# A nanobody against a DUF2442 domain-containing protein

The starting design is a 118-residue nanobody (VHH) set against a largely helical surface of a DUF2442 domain-containing protein from a Chlorobiales bacterium. All structures here are computer models, and all binding effects are predicted from them rather than measured.

Target sequence: MNTSANREPLAKMVSFGEHTFNVELEDGRILCVPYSWYPRLIGASKAQLENYRLIAGGEGISWEALDEDISIDGLIQGKADGTNFARKFWQAHPEHRPNFVRDSAA

Starting nanobody: QVQLVETGGGLVQAGGSLRLSCATSGFTSSPSLAGWYRQAPGKERELVASIFGDKLLNYADSVKGRFTISRDNAKNTISLEMNSLKPDDTAVYYCNIISVTRGGEDNWGQGTQVTVSS

Computed backbone of the complex, before any changes:
């Protein structure tokens, strides 16, 4: 049993809104995250989004069909998608580009 | 391996219309990012229109209201309807697809020439 020794935020469940997804943590916090930070999720159907799994005991969220893994620690640190797909997506749909993703080589 | 073939280019008078079509073959993800780009001589390639999945659309300001991108998944085609064409629309038009999987592989067609005479 590893309940009180790990203060790292662990995901408990994920829910999906129109523009954001929400990650409920075991400690009661809810992270509200824009899909624009992880563009592969923007184009996914509701069924594809709901077909996620928690990995490493809640340290991450995985959508295998979308080739997308997100760490909870990364979400808290403000890490957006760093992949080639994301860079090209933001070039094509700049209204979805987070402000901190500037000067991205196209 | 994904292959893209553009068709529908040609010579048209200003004010006229053309429909470009991009036939895709091989595996692409669902969703995928598809777009039409154009390049005039001496200019950089520019985005004309983009569609992600079935419904997220973007257009260059210069073509808004005149061009429409669409996707037909049953026929594996991406289309660009071009209306009210202007001489400034003259360029080689390229189709592009990027999958959410397979490392974000970038796939381009060979291009089709569109020439708009005044």

Numbering runs sequentially along each chain, without an antibody scheme. The binder's L33 in CDR1 and F52 and L56 in CDR2 cover a hydrophobic patch around the target's F85 and F89. Beside it, the binder's S50 and N58 hydrogen-bond to the target's H93 and A92 backbone, respectively. CDR3 lies across the target's R40, L66, D67, N84 and F85, and its D106 forms a salt bridge with the target's K88.

Each step mutates the incumbent, the best design so far, and is compared with it. Mutated positions always belong to the binder.

## Step 1

Is predicted binding enhanced by F to I at position 52 with G to N at position 104?

No, it is diminished, and the starting design remains the incumbent. The binder's F52 rests on the target's I42, G43, F85 and F89, while its G104 makes a backbone hydrogen bond to the target's N84. The variant has no reliable modelled placement, so its contacts are unknown. Isoleucine may cover the patch less well than a ring, or position 104 may lack room for a side chain.

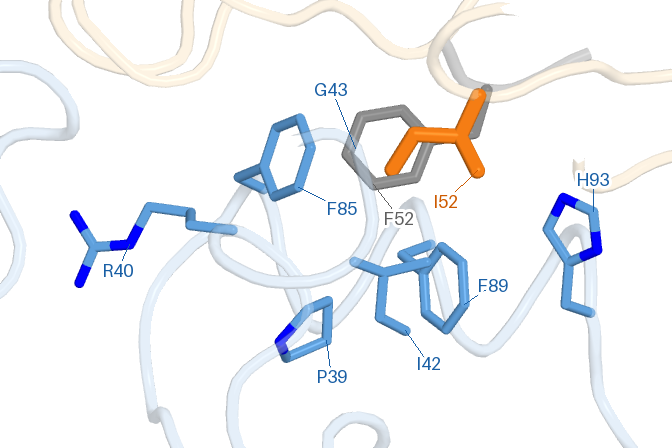
F to I at position 52, with the old side chain gray, the new one orange, and target residues including I42, F85 and F89 blue. Only one of the repeated predictions is pictured each time, with dashes for its possible hydrogen bonds; only those that persist from model to model count as bonds in the text.

## Step 2

Is a gain, a loss or no change predicted from L to F at position 56 with N to L at position 58?

A large loss. In the incumbent, L56 lies against the target's F89, H93 and H96, and N58 bonds to the target's A92 backbone. A leucine side chain cannot make that hydrogen bond, and phenylalanine may crowd its neighbors, but the variant's position is too uncertain to check either idea.

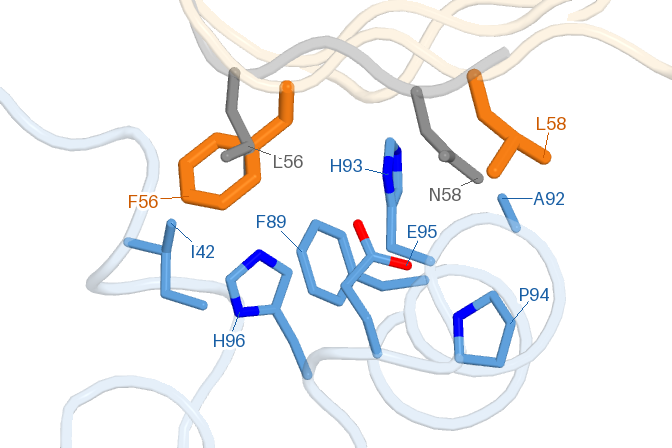
L to F at position 56 and N to L at position 58, near the target's F89, A92, H93 and H96.

## Step 3

Would dropping the variant with N to T at position 58 and S to N at position 99 mean missing a better binder?

No, predicted binding declines sharply. The binder's S99 only grazes the target's F85, whereas N58 supplies the bond to the target's A92. Threonine is polar too, but its branched shape may fit differently. With no dependable model of the complex, the cause stays open.

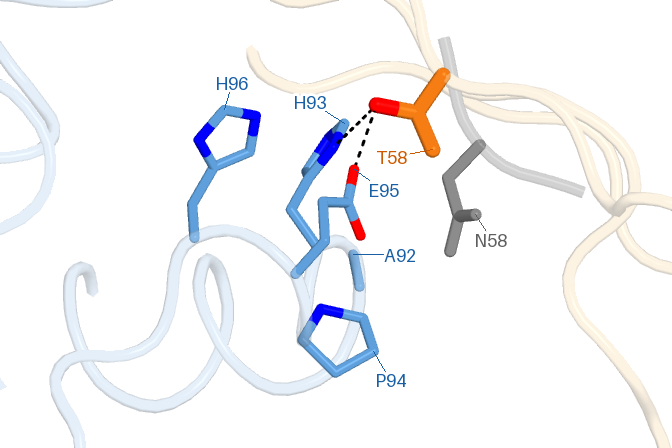
N to T at position 58, beside the target's A92, H93 and P94.

## Step 4

Does I to P at position 51 with G to L at position 103 enhance predicted binding?

No, it is greatly diminished, and the variant finds no convincing fit. The incumbent's I51 and G103 only brush the target's H93 and N84, respectively, so lost contacts explain little. Proline may distort the backbone between the binder's S50 and F52, both of which engage the target.

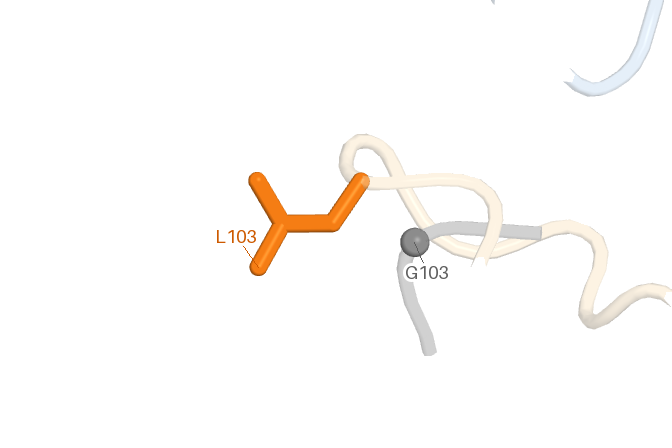
G to L at position 103, with no target residue close enough to be drawn.

## Step 5

Gain, loss or no change in predicted binding from L to I at position 33 with G to I at position 104?

A large loss, with no trustworthy bound arrangement. The binder's L33 sits on the target's F85, F89 and A92. Isoleucine is similarly hydrophobic but branches closer to the backbone, which may spoil that fit. At position 104, it adds bulk where glycine lets the backbone approach the target's N84.

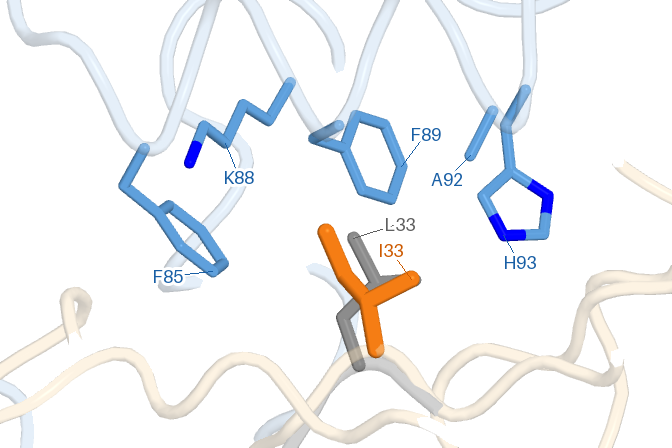
L to I at position 33, facing the target's F85, F89 and A92.

## Step 6

Would setting aside S to P at position 30 with L to N at position 56 cost us a better binder?

No, it is predicted to bind about the same, and the incumbent stays. The binder's S30 makes a backbone hydrogen bond to the target's Q48, while P30 has no lasting contact. N56 trades leucine's packing for a hydrogen bond to the target's H96. Either these contacts matter little or the changes offset each other.

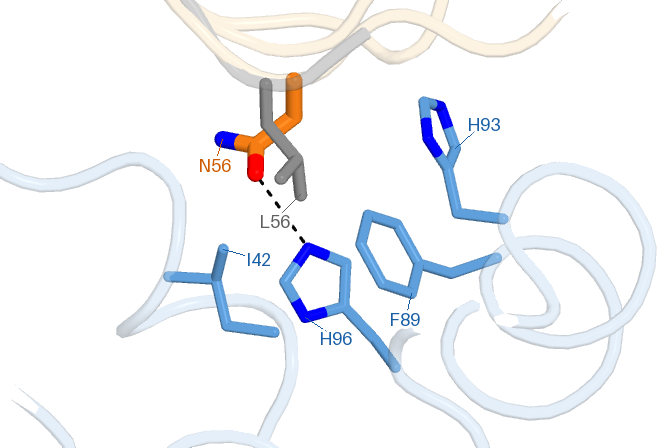
L to N at position 56, near the target's F89, H93 and H96.

## Step 7

Is predicted binding enhanced by L to I at position 33 with G to E at position 104?

No, it is much diminished, and again the complex cannot be modelled reliably. The same packing on the target's F85 and F89 and the same bond to its N84 are at stake as in step 5. Polar, hydrophobic and acidic replacements for the binder's G104 have now all appeared in losses. That suggests a need for glycine, although the shared I33 could explain both large losses.

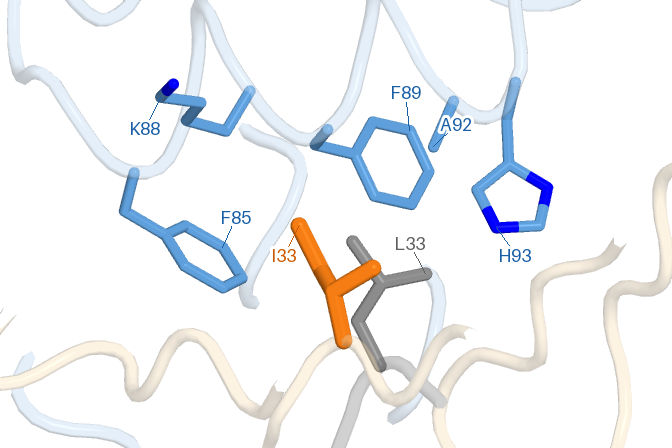
L to I at position 33, with the target's F85, K88, F89 and A92.

## Step 8

What is predicted for S to F at position 50 with N to Q at position 58: gain, loss or no change?

A large loss. The incumbent's small S50 both touches and hydrogen-bonds to the target's H93. Phenylalanine removes the hydroxyl and adds a bulky ring, while glutamine moves the amide that bonds to the target's A92 one carbon farther out. Crowding is plausible, but the variant has no settled placement to show it.

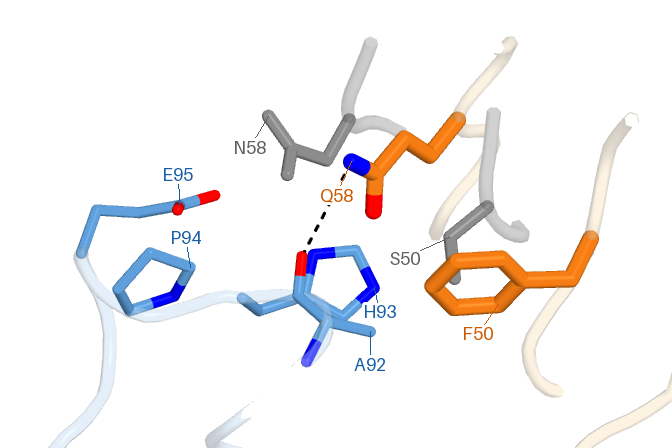
S to F at position 50 and N to Q at position 58, beside the target's A92 and H93.

## Step 9

Would leaving out F to Y at position 52 with G to D at position 103 mean missing a better binder?

Yes, it is predicted to bind far better, and it becomes the incumbent with both mutations. Y52 keeps phenylalanine's packing on the target's I42, G43, F85 and F89, and now also touches P39 and hydrogen-bonds to its backbone. The added hydroxyl plausibly anchors a ring that already fits.

D103 only skims the target's N84, F85 and K88. Next door, however, the binder's R102 gains contact with the target's T83 and a backbone-to-backbone bond with N84, while coming close to the like-charged R40. Either mutation could contribute to the gain.

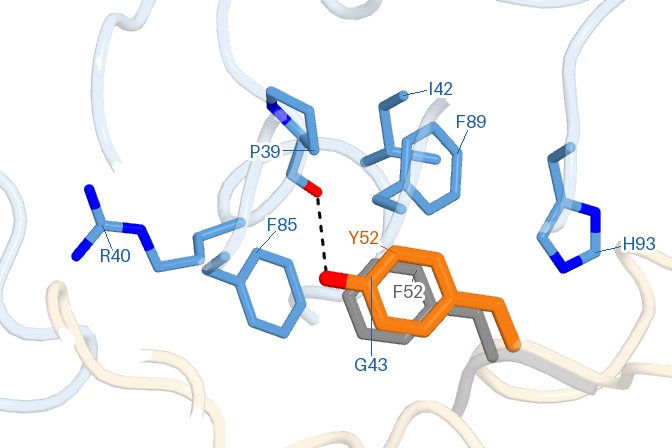
F to Y at position 52, among the target's P39, I42, G43, F85 and F89.

## Step 10

Does Y to R at position 52 with L to R at position 56 enhance predicted binding?

No, it falls steeply, and no credible complex emerges. The incumbent's Y52 covers the hydrophobic patch, and its L56 lies on the target's I42, F89 and H96. Two positive charges probably suit this surface poorly, especially with the target's R40 nearby.

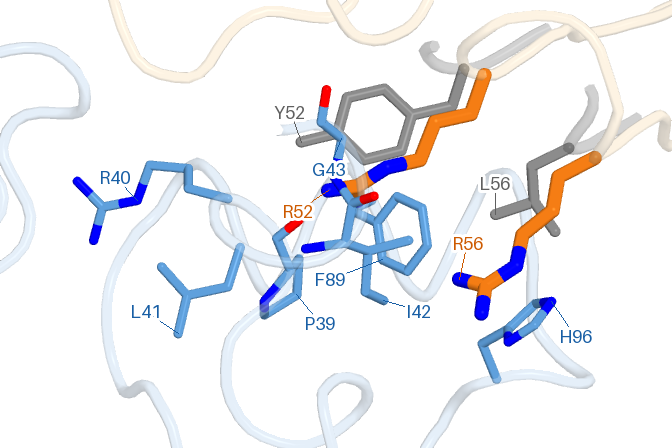
Y to R at position 52 and L to R at position 56, laid onto the earlier design's pose near the target's P39, R40, I42 and F89.

## Step 11

Is a gain, a loss or no change expected from T to S at position 101 with E to D at position 105?

Essentially no change, so neither is kept. The binder's T101 lightly touches the target's R40, D67 and F85, and S101 settles against D67. Neither acid at position 105 holds a steady contact with the target. These conservative swaps appear to be tolerated.

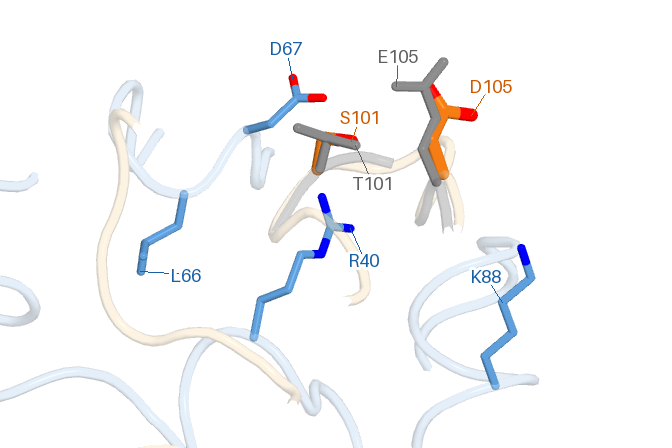
T to S at position 101 and E to D at position 105, with the target's R40, L66, D67 and K88.

## Step 12

Would discarding I to S at position 51 with N to S at position 58 mean losing a better binder?

No, predicted binding declines sharply. S58 keeps the bond to the target's A92 and leans on H93, so that bond alone is not enough. S51 loses isoleucine's faint contact with the target's H93. Farther away, the binder's Y52 stops packing against the target's P39, and its R102 loses a backbone bond to the target's D67. I51 may support the shape of CDR2, though these contacts do not establish the cause.

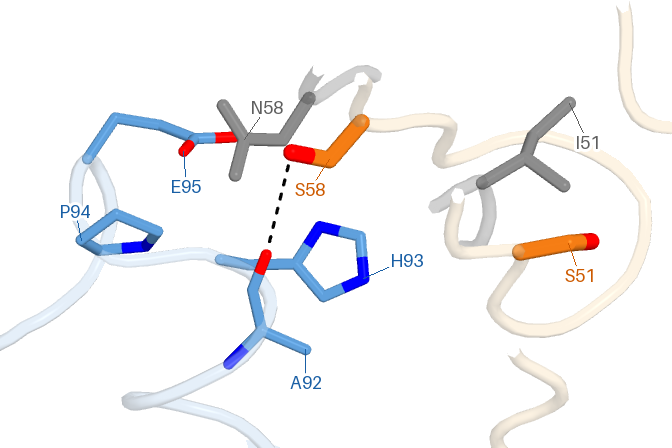
I to S at position 51 and N to S at position 58, near the target's A92 and H93.

## Step 13

Is predicted binding enhanced by S to G at position 99 with V to P at position 100?

No, it is diminished. G99 grazes the target's F85 just as serine does. P100 retains valine's contacts with the target's R40 and F85 and adds a backbone bond to R40. However, the binder's L33 shifts from the target's F85 toward K88 and A92, and its Y52 no longer nestles against the target's P39. Poorer central packing may outweigh the new bond.

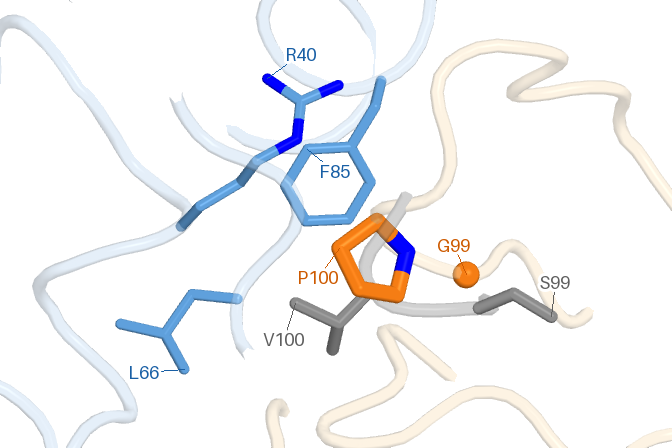
S to G at position 99 and V to P at position 100, beside the target's R40, L66 and F85.

## Step 14

Gain, loss or no change in predicted binding from S to P at position 99 with R to K at position 102?

A gain, and both mutations enter the new incumbent. K102 keeps arginine's backbone bonds to the target's D67, N84 and F85 and its contact with T83. It also rests against D67 and avoids the close approach to the positive R40. P99, like serine, hardly meets the target's F85, but it may stiffen CDR3. Reduced repulsion and a steadier loop are both plausible reasons.

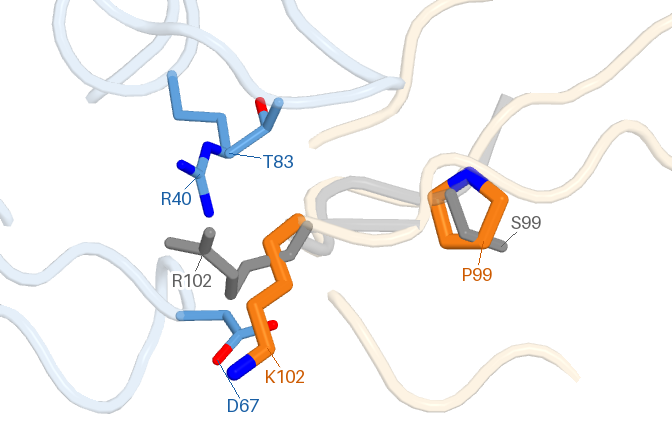
S to P at position 99 and R to K at position 102, with the target's R40, D67 and T83.

## Step 15

Would dropping N to Y at position 58 with K to R at position 102 mean missing a better binder?

No, predicted binding declines. R102 keeps lysine's contacts but brings positive charge close to the target's R40 again. Y58 still touches the target's H93 but gives up the bond to A92, and the binder's L33 and L56 lose the target's F85 and F89, respectively. The result fits a preference for lysine at 102 without isolating it.

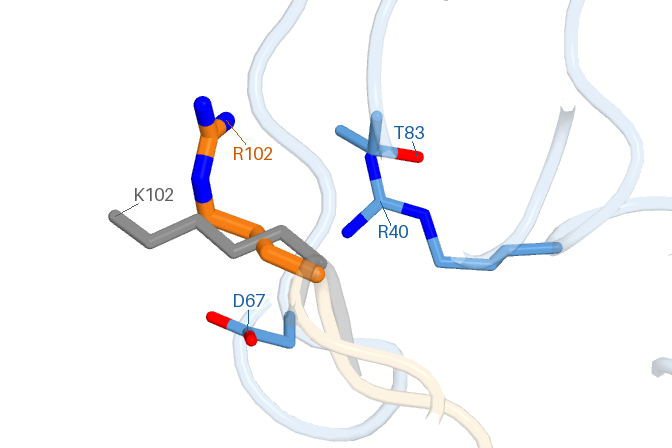
K to R at position 102, near the target's R40, D67 and T83.

## Step 16

Does Y to F at position 52 with T to S at position 101 enhance predicted binding?

No, it is diminished. F52 still covers the patch and also touches the target's R40, but it cannot hydrogen-bond to the P39 backbone. S101 has less contact with the target's D67 than threonine does. The binder's L56 also leaves the target's F89 and H96, and its N58 loses the bond to the target's A92. Since S101 appears tolerated in step 11, the missing tyrosine hydroxyl is the likelier cause.

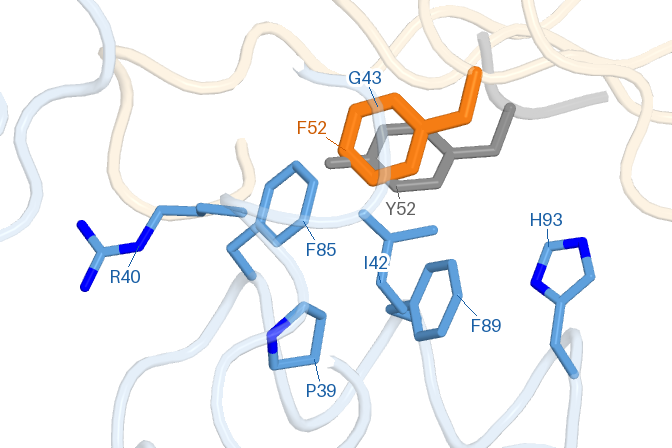
Y to F at position 52, among the target's P39, R40, I42, F85 and F89.

## Step 17

Is a gain, a loss or no change predicted from T to K at position 101 with K to D at position 102?

A large loss. K101 sits against the target's D67, as threonine does, but D102 keeps none of lysine's contacts with the target's D67, T83, N84 and F85. The acidic D67 may repel aspartate and dislodge the loop. The binder's Y52 also loses its bond to the target's P39.

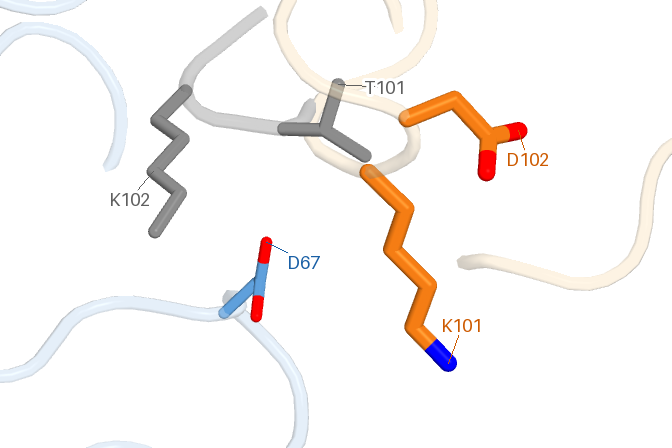
T to K at position 101 and K to D at position 102, with the old binder laid onto the new pose beside the target's D67.

## Step 18

Would setting aside L to V at position 33 with Y to F at position 52 cost us a better binder?

No, predicted binding drops steeply, and the incumbent stays. V33 still reaches the target's F85 and F89, while F52 again forfeits the bond to the target's P39. The binder's L47 loses the target's A92, and its L56 loses the target's F89 and H96. The loss is larger than in step 16, which hints that branching near the backbone suits position 33 poorly, in line with both isoleucine variants.

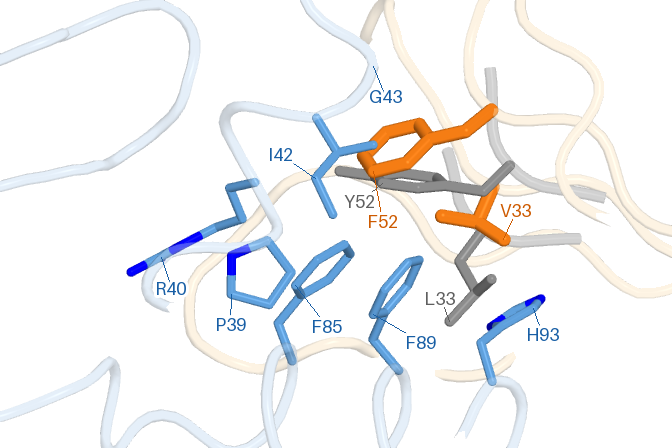
L to V at position 33 and Y to F at position 52, with the target's P39, I42, F85 and F89.

## What this target wants from a binder

The best design is the incumbent from step 14. It carries F to Y at position 52, S to P at position 99, R to K at position 102 and G to D at position 103. Its interface is modelled with confidence, and it is predicted to bind far better than the start.

Final nanobody: QVQLVETGGGLVQAGGSLRLSCATSGFTSSPSLAGWYRQAPGKERELVASIYGDKLLNYADSVKGRFTISRDNAKNTISLEMNSLKPDDTAVYYCNIIPVTKDGEDNWGQGTQVTVSS

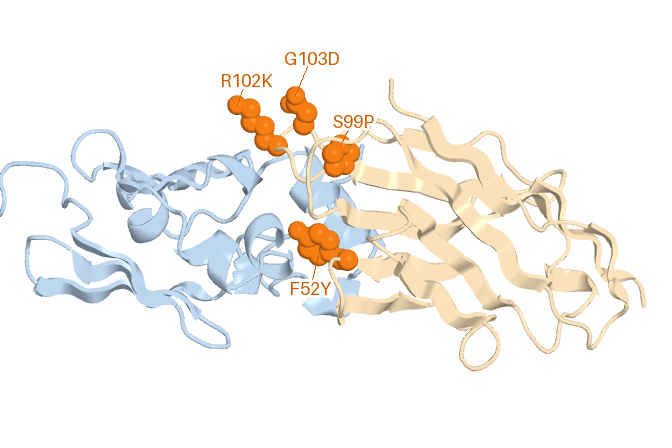
The whole final complex, with the target pale blue, the binder pale orange, and side chains that differ from the start as orange spheres.

The predictions favor hydrophobic cover for the target's F85 and F89, supplied by the binder's L33, Y52, L56, I98 and V100. Tyrosine suits position 52 because it appears to combine ring packing with a bond to the target's P39 backbone. Beside the target's A92 and H93, the favored binder residues are the small, polar S50 and N58, with I51 between them in the chain.

In CDR3, the predictions favor lysine at 102, lying against the target's D67 and T83 with its backbone bonded to N84 and F85, in a loop that carries P99, D103 and G104. The binder's D106 retains its salt bridge to the target's K88, though it is never varied. Positions 30 and 105 seem more forgiving, as does serine at 101.

Because all mutations come in pairs, individual preferences remain inferences. With that caution, the predictions argue against isoleucine or valine at 33, bulk at 50 or 104, replacing I51 or N58, arginines at 52 and 56, and an acid at 102.